Scientist: A leucine on a loop of the target sits among side chains from the binder's first helix. The target is a YbaB/EbfC family DNA-binding protein from Actinomadura, and the binder is a 63-residue minibinder.

Target sequence: MPAPPELQELHAELSRARLTAVKANGLVTAEIDGNGRLLDLSIDTTRLDAARLRLIEAGIVEAVNEAEDRSAALESRLYARAFGAQEPGPPSGERS

Starting binder: MSEAEKVLKELFEFVKDNQEYTRPDGDPEKRKKFLERYDELVKKLIEESIKEIKRKALEELNN

Folding the sequences together gives this model.
């Protein structure tokens, strides 16, 4: 069965979202969409030395993982916005 | 397209196709194999990038 229109629009919004993370002191940028899919990987290889090479080796995976975390956070926020319009009950001591 | 750009594209596609192995959780043997190939591609990228830096520096000296 097709998803409801509200869920289809949410998934489209996630697919249009772009989340980035920068690691290796600015040398590595990963871009991921709201569905957690890697869209681009940019590496600045114009200013290399031994320290930067070591940062780049670790930085690619770090940037992808951080961008994935940001994508998951966006997904959680959008689902909460779409399905959390009703407030949860207040703590004890009801308000009226 | 420069050789460094070709290697960067290959690295991008490899990481994208194996995105589930960029974290330490999951199958450690598959992650080890991922990291081995990843290290090879990063080394290749670095080698080609250094060649490109040297080529551009020589061009600037000749201008």
């Amino acid at each position: 069965m097709p998803a409801p229109p509200e869920l289809q629009e949410l998934h489209a919004e996630l697919s249009r979202a772009r989340l980035t993370a920068v690691k290796a002191n600015g040398l590595v940028t990963a871009e991921i969409d709201g569905n957690g899919r890697l869209l681009d990987l940019s590496i600045d290889t114009t200013r290399l030395d031994a320290a930067r090479l070591r940062l780049i080796e670790a930085g690619i995976v770090e940037a992808v993982n951080e961008a994935e975390d940001r994508s998951a956070a966006l997904e959680s926020r959008l689902y909460a916005r779409a399905f959390g319009a009703q407030e949860p009950g207040p703590p004890s001591g009801e308000r009226s | 397209m420069s050789e460094a750009e070709k290697v960067l594209k290959e690295l991008f596609e490899f990481v994208k196709d194996n995105q589930e192995y960029t974290r330490p959780d999951g199958d450690p043997e598959k992650r080890k194999k991922f990291l081995e190939r990843y290290d090879e591609l990063v080394k290749k990228l670095i080698e080609e990038s250094i060649k490109e830096i040297k080529r551009k520096a020589l061009e600037e000296l000749n201008n």

Colleague: That leucine is target L38. Every structure and outcome here is computed, with no experiment behind it.

Scientist: The first candidate is S49M. Binder S49, in helix 2, hydrogen-bonds to target T45 and rests against it. Where does this land relative to the start?

Colleague: Far below it in the predictions. No reliable bound arrangement emerges. Methionine is longer and lacks the hydroxyl, so it may fit poorly beside that target loop.

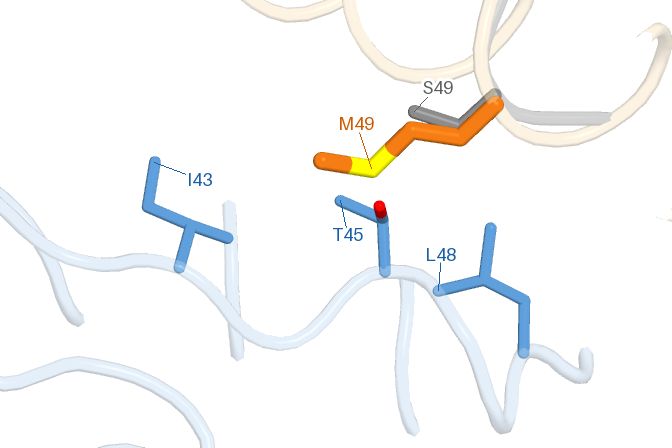
S49M is overlaid on the earlier pose near target I43, T45 and L48, with the old side chain gray, the new one orange and target residues blue. Throughout, dashed lines are the polar contacts of just the one model drawn; the text goes by what most predictions agree on, which may be fewer bonds.

Scientist: Binder F12, in helix 1, lies across target L38, L39, D40 and L41, while S49 meets target T45. What does F12Y/S49D do to the interaction?

Colleague: It is predicted to loosen it greatly, leaving the binder's placement uncertain. Burying a new hydroxyl or charge could be costly, but I can't separate the two changes.

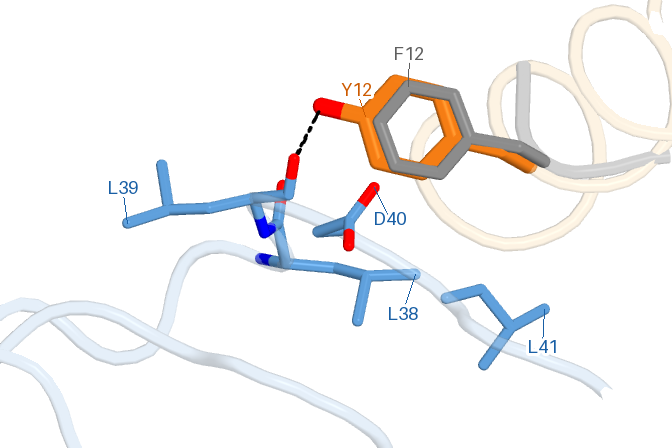
F12Y is shown with target L38, L39, D40 and L41.

Scientist: Binder K54, in helix 2, has no steady target contact. With K54A, does the binder hold on any differently?

Colleague: Yes, it is expected to hold on better, and this becomes the best design so far. Alanine makes no steady contact either, so contacts don't explain the gain. It might favor the helix.

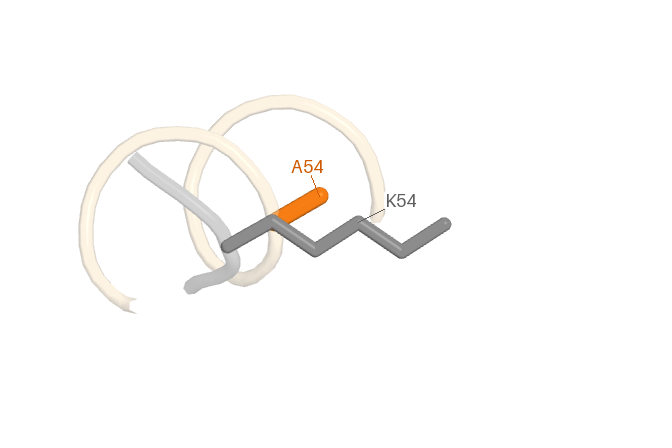
K54A is shown, with no target residue close enough to draw.

Scientist: Binder T22, in helix 1, hydrogen-bonds to target N65. R23, in the following loop, bonds to the N65 backbone and forms salt bridges with target E68 and D69. After T22I/R23K, how well does it bind?

Colleague: Probably far less well, as the prediction finds no dependable pose. Isoleucine lacks the hydroxyl, and lysine keeps the charge without arginine's broad hydrogen-bonding group. Either loss could matter.

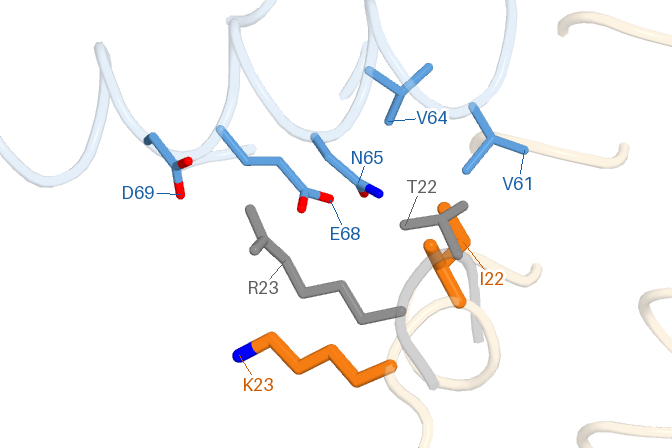
T22I/R23K is overlaid on the earlier pose beside target V61, V64, N65, E68 and D69.

Scientist: Binder Q19, in helix 1, hydrogen-bonds to target E68 and the backbone of G36 and L38. F12 covers target L38 through L41. Does F12V/Q19Y strengthen the hold?

Colleague: No, predicted binding gets much weaker. Valine reaches only target L41. Tyrosine keeps the backbone bonds and touches target R37 and L38, but loses E68. Elsewhere, binder L45 and S49 lose contacts with target T45. Either change could be shifting the fit.

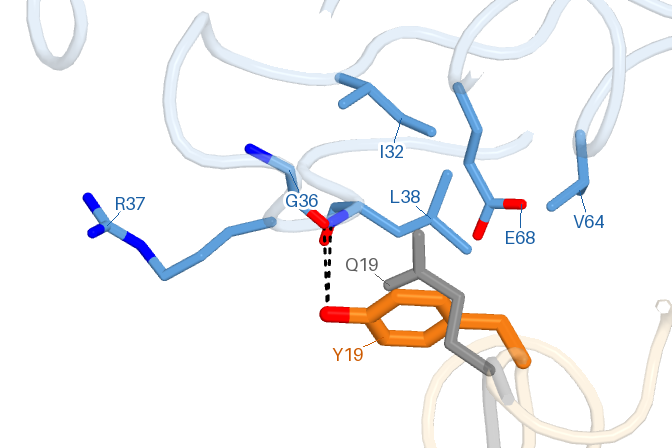
Q19Y is shown with target I32, G36, R37, L38, V64 and E68.

Scientist: Binder K16, in helix 1, leans on target L38. Where does K16E land against the best design so far?

Colleague: Far below it, with no trustworthy modelled pose. A negative charge may be unwelcome near target D40, though that is an inference.

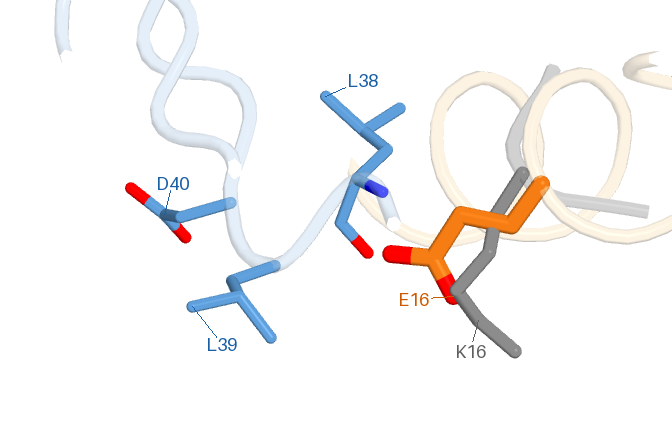
K16E is overlaid on the earlier pose near target L38, L39 and D40.

Scientist: Binder I53, in helix 2, touches target T46 and L48, and T22 bonds to target N65. Tell me what T22N/I53K does to the interaction.

Colleague: It loosens the predicted interaction sharply, and no clear docking remains. Lysine puts charge at a nonpolar contact, while asparagine alters hydrogen-bond geometry, so either or both may be responsible.

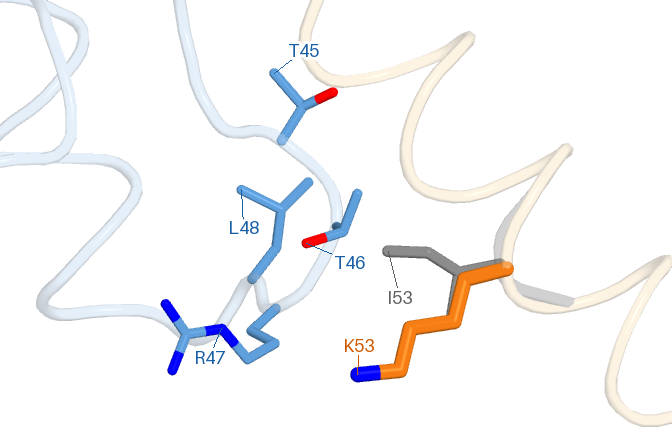
I53K is overlaid on the earlier pose by target T45, T46, R47 and L48.

Scientist: Binder E20, in helix 1, makes no lasting contact with the target. If we swap in E20K, is the hold any different?

Colleague: Not really; it is computed to be about the same, and the change isn't kept. Binder Q19 now touches target R37, but the lysine finds no steady partner, which may be why reversing the charge is tolerated.

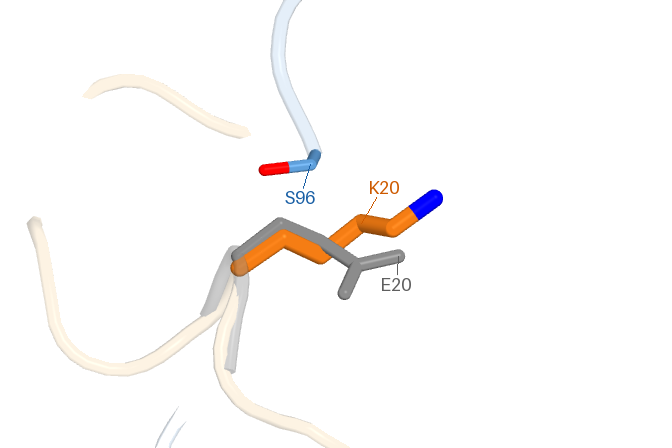
E20K is shown with target S96.

Scientist: Back to binder F12, on target L38 through L41. After F12M alone, how well does it bind?

Colleague: Much less well, by prediction. Methionine only grazes target L41, and helix 2 loses contacts with target T45 and T46. A flexible chain seems a poor substitute for the flat ring, which may help seat the whole binder.

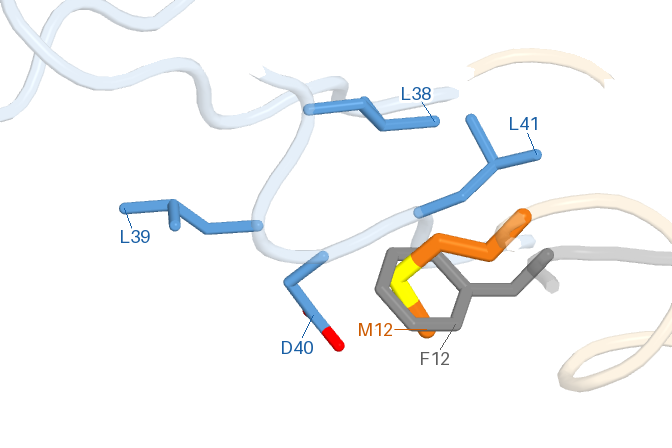
F12M is shown against target L38, L39, D40 and L41.

Scientist: Neither binder S2, in the opening loop, nor D39, in helix 2, steadily touches the target. Does S2N/D39H strengthen binding?

Colleague: Yes, it strengthens predicted binding, and both changes join K54A. Binder H39 rests against target E57 and hydrogen-bonds to it, while N2 has no steady partner. Replacing an acid near a glutamate with a hydrogen-bond donor plausibly helps, although this pair doesn't isolate that effect.

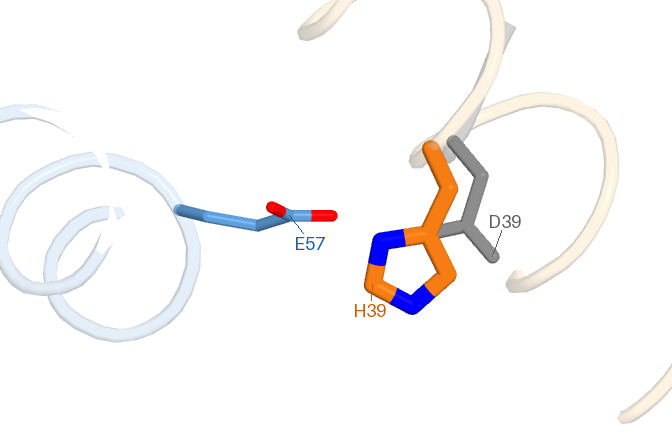
D39H is shown beside target E57.

Scientist: Now binder H39 meets target E57, and K16 touches target L38. Where does K16L/H39N land?

Colleague: Far below the best design so far, with no settled pose predicted. Leucine removes a charge and adds branching, while asparagine removes a ring. This candidate alone can't tell us which matters.

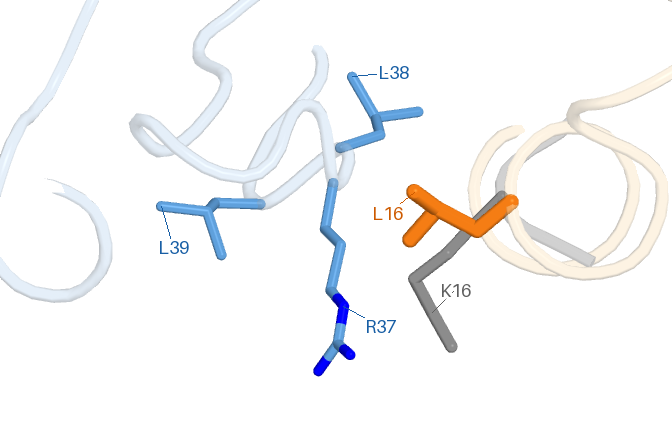
K16L is overlaid on the earlier pose near target R37, L38 and L39.

Scientist: Binder L11, in helix 1, just brushes target I43 and I60, next to F12 on target L38 through L41. What does L11N/F12L do to the interaction?

Colleague: It is expected to loosen it severely, and the binder can't be placed reliably. Losing the ring may hurt, as may putting polar asparagine beside nonpolar side chains.

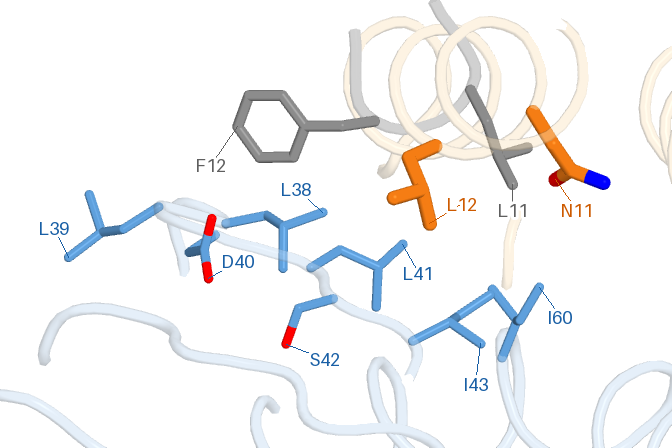
L11N/F12L is shown with target L38 through I43 and I60.

Scientist: Take L11A/K16T, where binder L11 skims target I43 and I60 and K16 meets target L38. Does the binder hold on differently?

Colleague: Yes, it loses much of its predicted hold and has no convincing pose. Both side chains shorten, and threonine suits helices less well, but their separate effects are unknown.

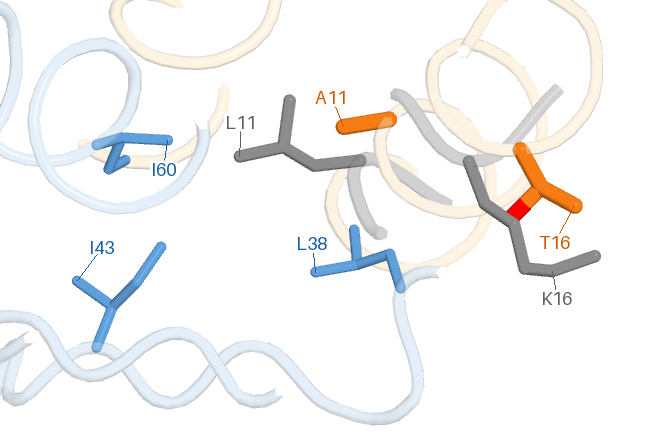
L11A/K16T is shown with target L38, I43 and I60.

Scientist: Binder R23 engages target N65, E68 and D69. After R23A, how well does the candidate bind?

Colleague: Probably far less well, with no secure computed placement. Alanine can't form the salt bridges, so this single change suggests that the arginine anchors the binder's loop to the acidic patch.

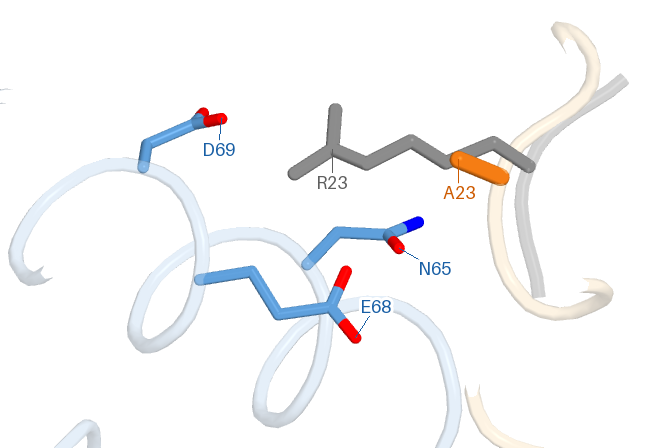
R23A is shown with target N65, E68 and D69.

Scientist: F12W enlarges the binder's ring over target L38 through L41. Does that strengthen the hold?

Colleague: No, modelled binding is much weaker. Tryptophan touches target L39, D40 and L41 but misses L38. Binder Y38 gains a bond to the backbone of target V61, and binder L45 reaches target I43, without making up the difference. The site seems to need phenylalanine's particular shape.

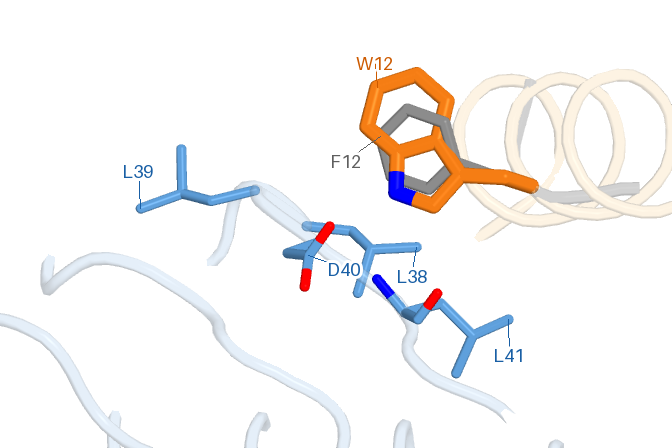
F12W is shown against target L38, L39, D40 and L41.

Scientist: Binder Y38, in helix 2, hydrogen-bonds to the backbone of target E57 and lies against target I60 and V61. Where does Y38L land?

Colleague: Far above the best design so far in the predictions, so it carries forward. The new leucine touches target I60, as binder L11 and V15 now do, and binder T22 reaches target V64. A smaller side chain may let the helices settle around I60. That apparently outweighs losing the tyrosine's hydrogen bond, the bond from binder S49 to target T45, and the contacts of binder K16 and I53 with target L38 and L48, respectively.

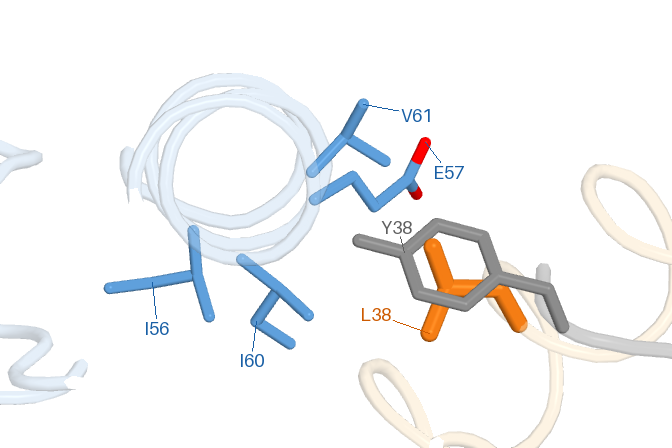
Y38L is shown with target I56, E57, I60 and V61.

Scientist: Binder H39 now touches target L53 and E57, hydrogen-bonding to the latter. What does H39N do to the interaction?

Colleague: Nothing notable; the predicted interaction holds, and histidine stays. Asparagine keeps the bond and contact with target E57, which may suffice, while binder K43 picks up target L53. This points toward K16L as the trouble in K16L/H39N, though the surrounding design differs.

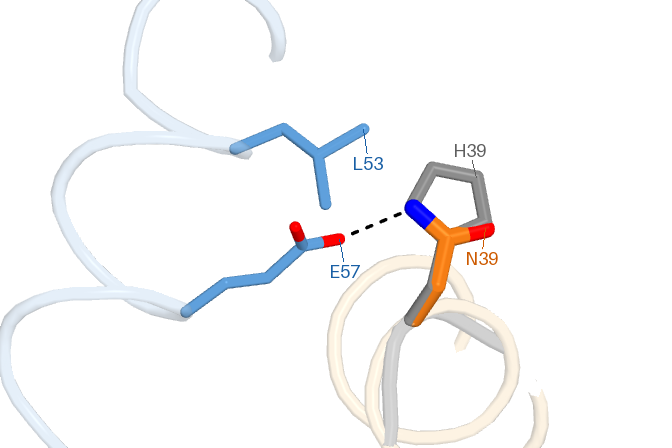
H39N is shown beside target L53 and E57.

Scientist: Which design is best overall?

Colleague: The one carrying S2N/Y38L/D39H/K54A. It has a confidently modelled interface and is predicted to bind far better than the start.

Final binder: MNEAEKVLKELFEFVKDNQEYTRPDGDPEKRKKFLERLHELVKKLIEESIKEIARKALEELNN

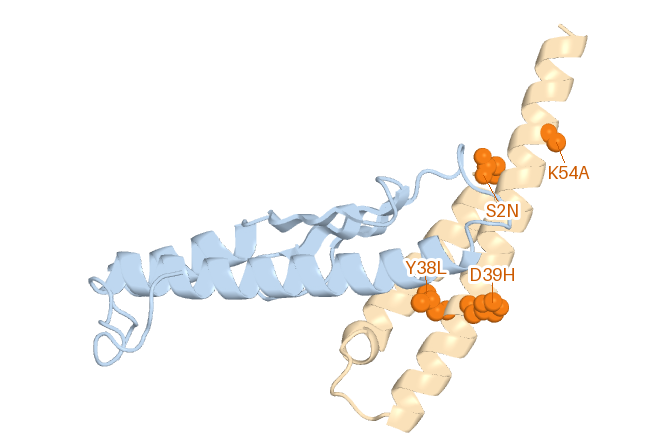
The final complex shows the target in pale blue and the binder in pale orange, with side chains that differ from the start as orange spheres.

Scientist: What does this target want from a binder?

Colleague: The predictions favor a closely fitted nonpolar center. Binder F12 lies across target L38 through L41, and binder L11, V15 and L38 gather around target I60, with leucine preferred to tyrosine at binder position 38. Binder V42, L45 and I46 extend that surface toward target L48 and L53, though no candidate changes them.

They also favor polar partners around that center: binder Q19 for the target's loop backbone and E68, T22 for target N65, and arginine at 23 for target E68 and D69. Of those, only the arginine is changed alone. At binder position 39, either histidine or asparagine can bond to target E57. Away from the interface, alanine is preferred to lysine at 54.

The predictions argue against replacing binder F12, removing the arginine at 23, putting methionine at 49 or making position 16 acidic. Every candidate that replaces K16 fares far worse, so they favor keeping it, even though it has no steady target contact in the final design.